# Shaping a nanobody against a cyanobacterial UPF0235 protein

The target is KC474_07105, a UPF0235 protein from an unclassified cyanobacterium. The site comprises its N-terminal strand, a nearby loop and a helix. All structures and binding effects here are computed estimates, untested by experiment.

Target sequence: MIVVRSYKTGALLPVKVVPNSSQSCIDVPEAGDTALRVRVQAVPDKGQANTAVCRLLASVLAVPKQSVVVHRGQTSRQKQIWVSTLTPAQVLEALHAAIGGEGRLVLG

Starting nanobody: QVQLQESGGGLVQAGGSLRLSCATSTHTLSRYVMAWFRQAPGKEREFVAVLGARSGRTDYANSVKNRFTISRDNAKNTVYLQMNSLKPEDTAVYYCAAFLTSSVLISLDNFDNWGQGTQVTVSS

Predicted structure:
Amino acid sequence: MIVVRSYKTGALLPVKVVPNSSQSCIDVPEAGDTALRVRVQAVPDKGQANTAVCRLLASVLAVPKQSVVVHRGQTSRQKQIWVSTLTPAQVLEALHAAIGGEGRLVLG
Amino acid sequence: QVQLQESGGGLVQAGGSLRLSCATSTHTLSRYVMAWFRQAPGKEREFVAVLGARSGRTDYANSVKNRFTISRDNAKNTVYLQMNSLKPEDTAVYYCAAFLTSSVLISLDNFDNWGQGTQVTVSS
């Protein structure tokens, strides 16, 4: 289960970063997942991977890139990402729309 | 809709333990996200613990980590909150909550079924 929580004016999203990938994408969540798996082409250098993850999430969530920051886990593949301009419900809606496909991940 | 009834609240001294129970009206308890919330006088209701549907994954508020454990017994259609090392700050009405979902992406705002609550009082 992946839990999106209220934090200040926005939401915290748990993320697991997979650096050095062939493409930038968000994996379809699986049963038992506790973080959203985010793949980036950037090398595992913490600054590059963090920038790539925040850019990808800002694009997926349709928000300014400055509103998406690493709140916790700056040096870990397990991160808490703060989206300062969206509620948890808005983050869920945008993620469900972006991760559409077969199975039970359709908004609904 | 699922009906929820909490029990096991009471008065306990600081450092003590208590187990809360939440009896549910469903025979398919594993299909629900189950949680405990609490509300102290004059405060907003706050998250305590959550147990995921299917996988049984758990998560906790920072204030209760390593002291409280959420669990379920599907044969008894009951959810538990084991509370250890209790502090006066844990004094509150404790509520069981549930929602039915097929999604692994959840918000703590999604709970639409609530019990009546059980009082826990921790004396110093």

Residues are numbered sequentially, without an antibody scheme. Each trial changes the parent, the best nanobody so far.

## CDR2 and the N-terminus

Q: Binder Gly52 grazes target Met1, while binder Arg57 packs on target Gly32 and hydrogen-bonds to its backbone. What do G52N and R57S do?

A: Predicted binding is stronger, making this the parent. Both new residues pack on Met1, and Ser57 hydrogen-bonds to its backbone. Short polar side chains may suit this exposed chain end, though neither change is tested alone.

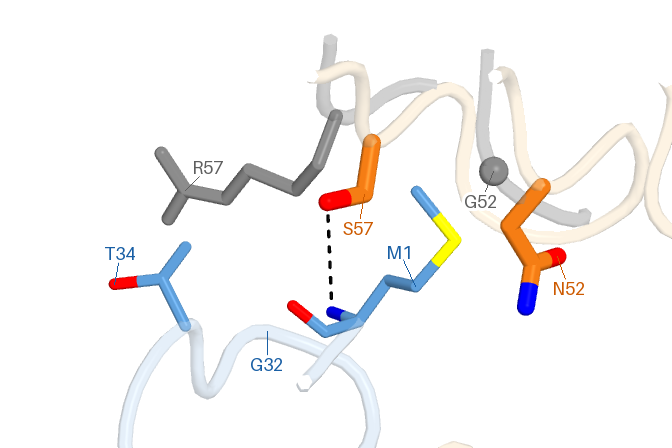
R57S and G52N near target Met1 and Gly32, with old side chains gray, new ones orange and target residues blue. Throughout, dashed lines are the polar contacts of just the one model drawn; some don't hold up in repeat predictions, and the text doesn't count them.

Q: What about V33H, V50L and S103K? Binder Val33 brushes target Met1, Val50 packs against it, and Ser103 lightly touches target His96.

A: Predicted binding is far weaker, with no reliable docking. All three side chains grow, so crowding is plausible.

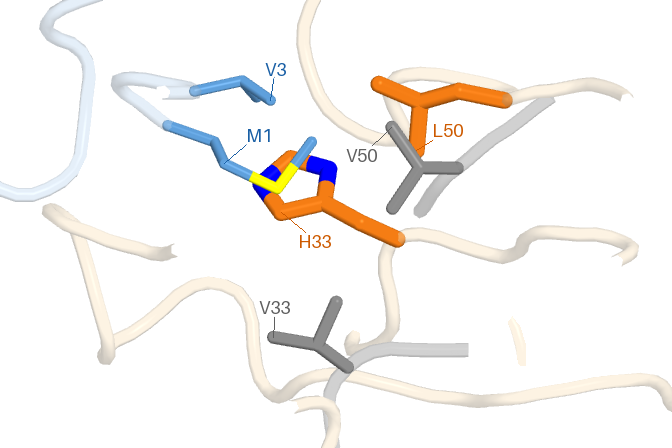
V50L and V33H beside target Met1 and Val3.

## CDR3 along the strand and helix

Q: Binder Ile106 packs on target Met1 and Val3 and pairs its backbone with target Ile2 and Val4. How does I106V fare?

A: Predicted binding weakens. The pairing and Met1 contact survive, but Val3 packing disappears, suggesting valine is too short. Elsewhere, binder Asp109 gains target Pro88 and binder Val104 loses target Ala31.

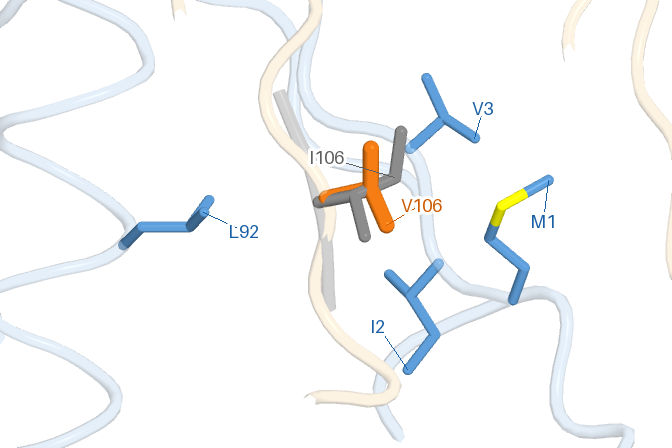
I106V with target Met1, Ile2 and Val3.

Q: What follows from L51F, L105M and S107N? Binder Leu51 skims target Met1, Leu105 packs on target Ile2, Leu92, Leu95 and His96, and Ser107 rests on Leu92.

A: Much weaker predicted binding, and no trustworthy pose. Methionine stays hydrophobic but changes shape, while the other two add bulk; any could be responsible.

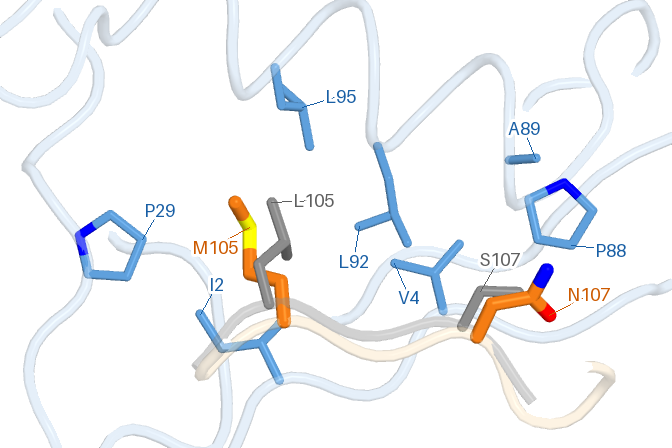
L105M and S107N near target Ile2, Leu92 and Leu95.

Q: And L51D with L105N, replacing the same two leucines?

A: Predicted binding falls sharply, leaving the pose uncertain. Asparagine probably suits the target's greasy Ile2, Leu92 and Leu95 poorly, and a charge at binder position 51 might disturb the nanobody's fold.

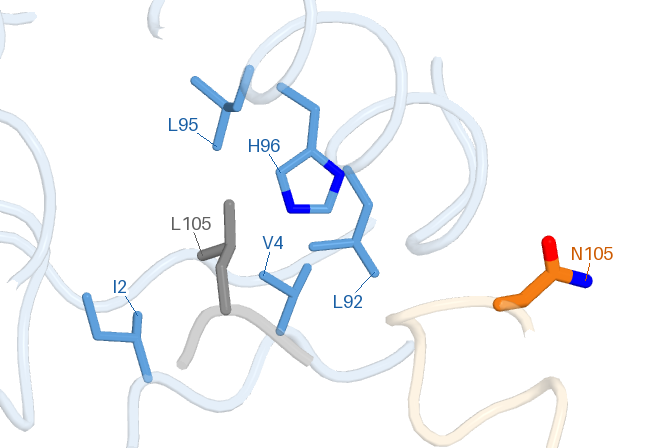
L105N laid onto the parent's pose, near target Ile2, Leu92 and Leu95.

Q: Binder Phe99 makes no steady target contact. What does F99Q do?

A: It strengthens predicted binding and is carried forward. Gln99 also stays clear, while binder Asp109 trades a hydrogen bond to target Ser6 for packing on target Pro88. The contacts offer no direct explanation; CDR3 may settle differently.

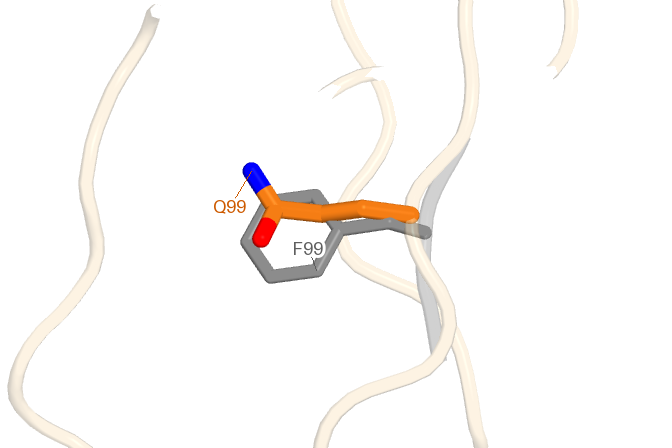
F99Q, with no target residue close enough to draw.

Q: How about S57G, L105I and S107Y? Binder Ser57 hydrogen-bonds to target Met1's backbone, Leu105 packs on target Ile2, Leu92 and Leu95, and Ser107 meets target Pro88.

A: Predicted binding is far weaker, without a dependable pose. Glycine lacks serine's hydroxyl and tyrosine may crowd the helix, but the effects cannot be separated.

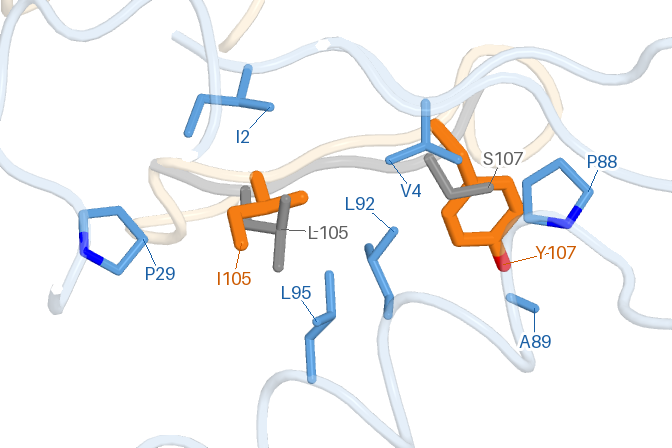
L105I and S107Y near target Ile2, Pro88 and Leu92.

Q: What if L105I instead accompanies N52F, replacing a binder asparagine that now only grazes target Met1?

A: Again predicted binding drops steeply, and no convincing complex forms. Both trials share Ile105, but each also introduces an aromatic ring, so neither isolates it.

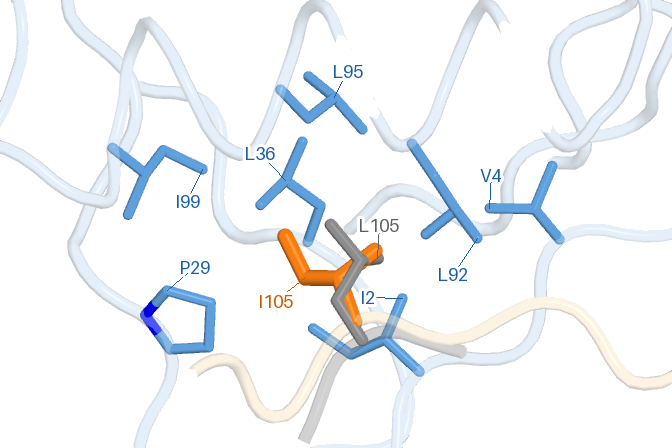
L105I among target Ile2, Leu92 and Leu95.

## CDR3 between the target's loop and helix

Q: Binder Val104 pairs its backbone with target Ile2 and packs on target Met1, Ile2, Pro29 and Glu30. What comes of V104L?

A: Stronger predicted binding, and a new parent. Leucine keeps the pairing, Pro29 and Glu30, exchanging Met1 and Ile2 packing for target Ala31. Binder Ser57 gains Met1 packing and a hydrogen bond to Ala31's backbone, and binder Leu105's backbone bonds to target His96. The longer side chain may seat the loop more snugly.

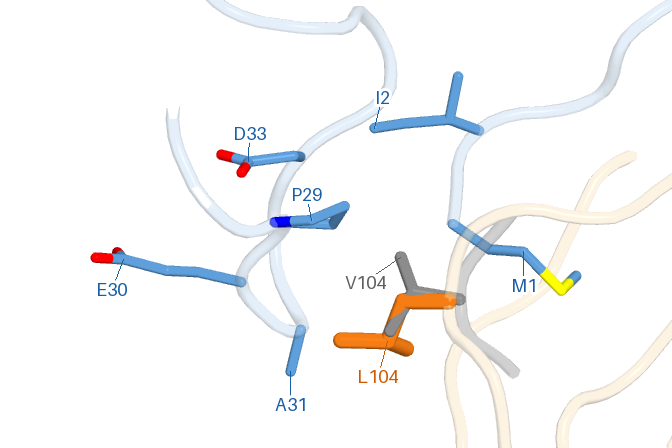
V104L beside target Pro29, Glu30 and Ala31.

Q: Binder Leu105 now packs on target Ile2, Leu92, Leu95 and His96. What happens with L105W?

A: Predicted binding becomes much weaker, with no credible pose. Tryptophan is hydrophobic, but probably too large for the space between strand and helix.

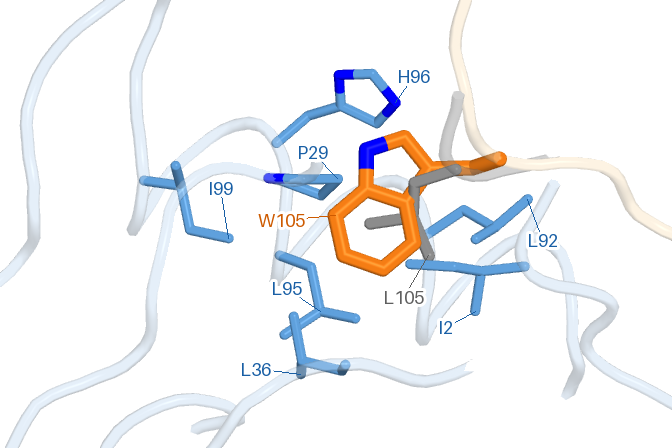
L105W among target Ile2, Leu92, Leu95 and His96.

Q: What about R54S, L104V and L105I? Binder Arg54 has no lasting contact, Leu104 lies against the target's loop, and Leu105 sits between strand and helix.

A: This combination has stronger predicted binding and becomes the parent. Ser54 stays clear, Val104 trades target Ala31 for Ile2 packing, and Ile105 trades target His96 for Pro29. Binder Asp109 packs on target Ala89 and bonds to its backbone, while hydrogen bonds to target Ser6 and Ala31 vanish. Credit is unresolved, but the earlier losses with Ile105 probably depended on its accompanying changes.

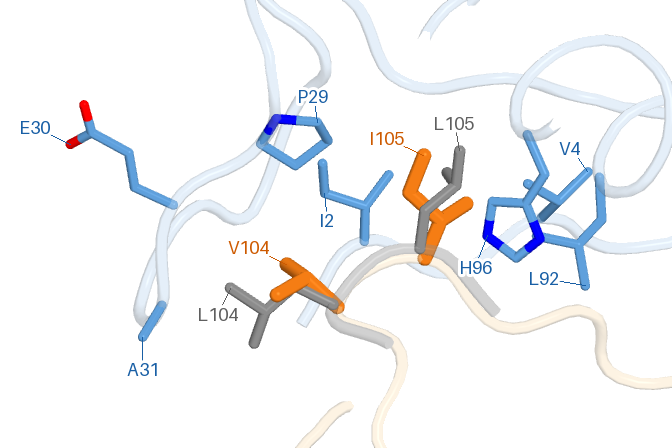
L105I and L104V near target Ile2, Pro29 and Leu92.

Q: Binder Ser103 hydrogen-bonds to target His96. How does S103T compare?

A: Predicted binding is far weaker, although threonine keeps the bond and adds packing on His96. The contacts don't explain this; the extra methyl might strain the binder's loop.

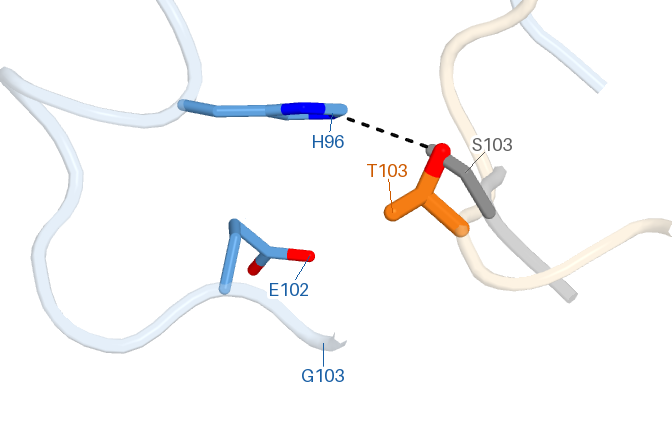
S103T beside target His96.

## The helix-facing side of CDR3

Q: Binder Asn110 only brushes target Ala89 and Leu92. What does N110S do?

A: Predicted binding is essentially unchanged, so the parent stays. Serine still skims Ala89, suggesting a peripheral position. Elsewhere, binder Phe47 gains target Arg5 and binder Ser57 loses its hydrogen bond to target Met1.

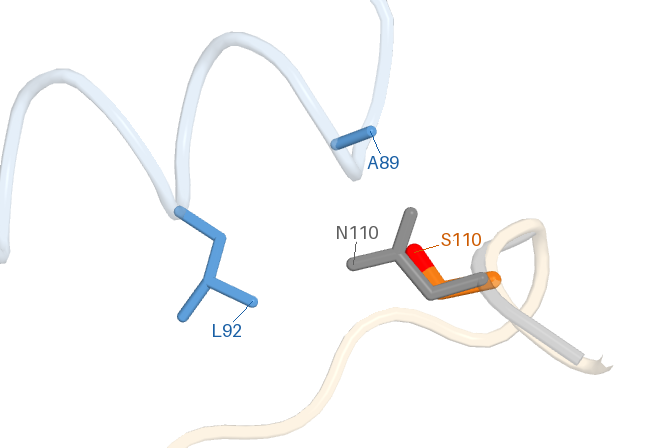
N110S near target Ala89 and Leu92.

Q: Binder Ile105 packs on target Ile2, Pro29, Leu92 and Leu95. What does I105L do alone?

A: It weakens predicted binding. Leucine misses Pro29, and binder Asp109 releases target Ala89. In this parent, isoleucine's branch near the backbone seems to fit better.

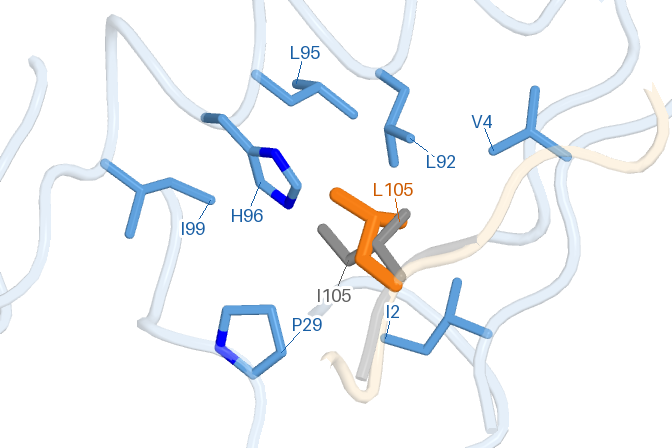
I105L among target Ile2, Pro29, Leu92 and Leu95.

Q: How do V104P, I105Y and S107T fare? Binder Val104 packs on target Ile2, Pro29 and Glu30, Ile105 fills the neighboring pocket, and Ser107 meets target Pro88 and Leu92.

A: Predicted binding is much weaker. Tyrosine adds target Leu36 and His96 and threonine keeps serine's partners, but proline loses Ile2 and Glu30 packing. Binder Leu108 unpairs from target Val4, and binder Asp109 loses its Pro88 contact and Ala89 bond. Bulk or rigidity may displace CDR3.

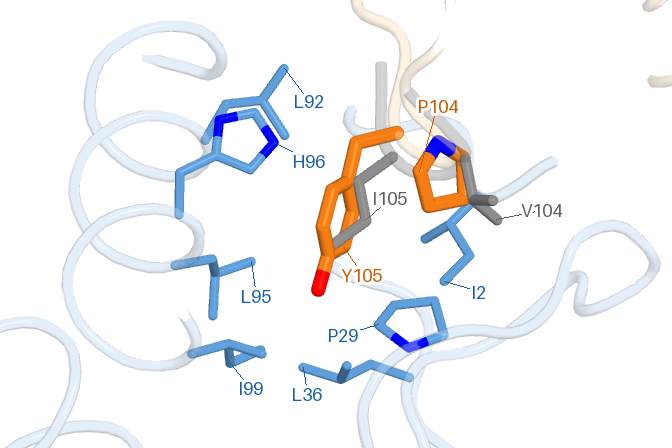
I105Y and V104P near target Ile2, Pro29 and Leu36.

Q: What if I105L joins R31S and N110D? Binder Arg31 has no steady contact, and Asn110 still brushes the helix.

A: Weaker predicted binding results. Ser31 stays clear, Asp110 grazes target Leu92, and Leu105 swaps target Pro29 for His96. Binder Ser103 loses its His96 bond, and binder Asp109 shifts from target Ala89 to Ser6. I105L may be enough to explain the decline.

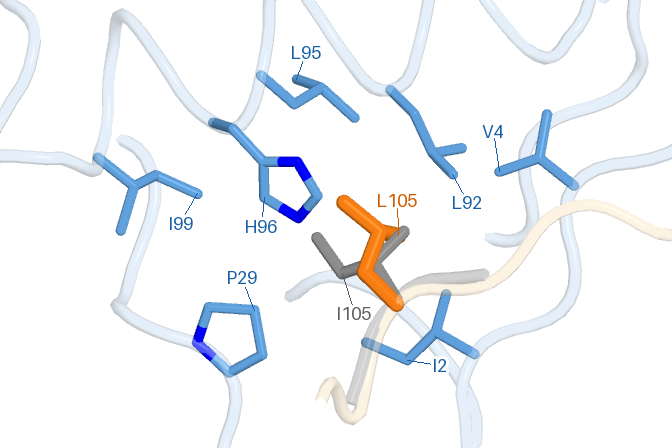
I105L near target Pro29, Leu92 and His96.

Q: What does S103G do to the design, replacing the binder serine bonded to target His96?

A: Predicted binding is weaker, and glycine makes no steady contact. Given threonine's result, the position seems to need both a hydroxyl and serine's compact shape.

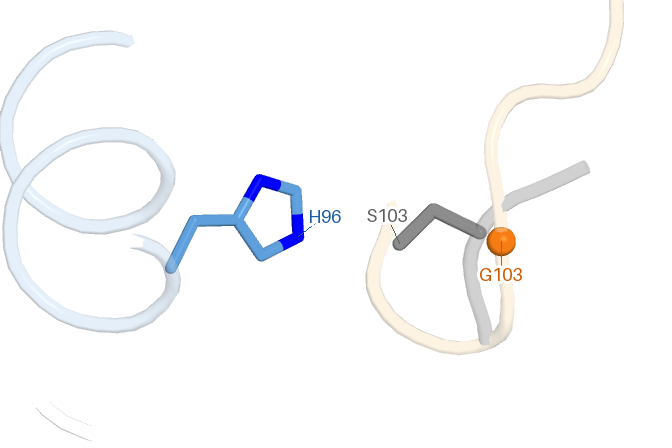
S103G beside target His96.

## Around the N-terminal strand

Q: Binder Ile106 packs on target Met1 and Val3, Leu108 on target Val3 and Arg5, and both pair with the strand's backbone. What about I106M with L108S?

A: Predicted binding drops greatly, and no pose is reliable. Losing both branched hydrophobic side chains probably uncovers Val3 and loosens the pairing.

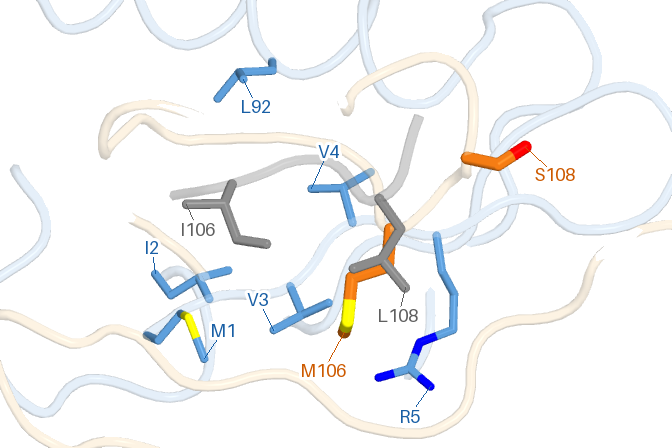
I106M and L108S laid onto the parent's pose, along target Met1 through Arg5.

Q: Binder Val33 makes only glancing contact with target Met1. What comes of V33W?

A: Far weaker predicted binding, without a credible complex. As with histidine earlier, there may be too little room for a ring.

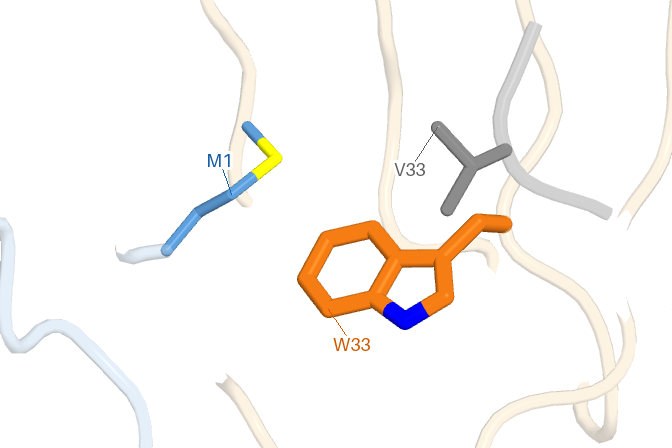
V33W beside target Met1.

## What this target wants

The best design carries G52N, R54S, R57S, F99Q and L105I. Its predicted binding is far stronger than the start's, and its modeled interface is moderately confident.

Final nanobody: QVQLQESGGGLVQAGGSLRLSCATSTHTLSRYVMAWFRQAPGKEREFVAVLNASSGSTDYANSVKNRFTISRDNAKNTVYLQMNSLKPEDTAVYYCAAQLTSSVIISLDNFDNWGQGTQVTVSS

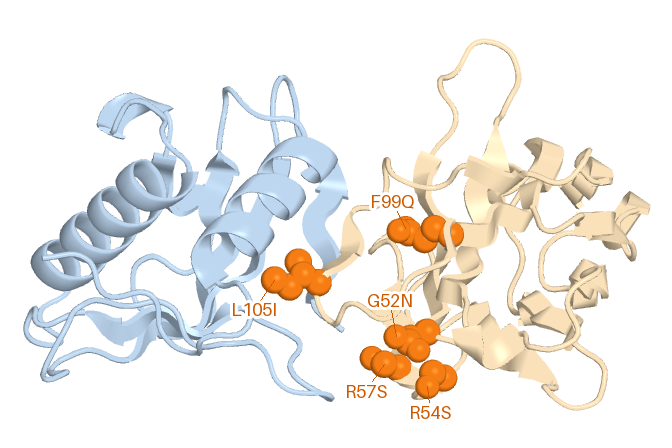
The final complex, with the target pale blue, the binder pale orange and side chains differing from the start as orange spheres.

The predictions favor a CDR3 that extends the target's sheet, with binder positions 104, 106 and 108 pairing to target Ile2 and Val4. These carry branched hydrophobic side chains: valine or leucine at 104, isoleucine at 106 and leucine at 108. Binder Ile105 fits the pocket formed by target Ile2, Pro29, Leu92 and Leu95.

Around that core, the models favor compact polar binder residues: Ser103 at target His96, Ser107 and Asp109 against the helix, and Ser57 at target Met1. Binder Val50 also covers Met1, and Asp59 forms a salt bridge with target Arg5.

They disfavor tryptophan at binder positions 33 and 105, shortening Ile106, and threonine or glycine in place of Ser103. Extra contacts alone are a poor guide, since a side chain can touch more of the target while predicted binding weakens.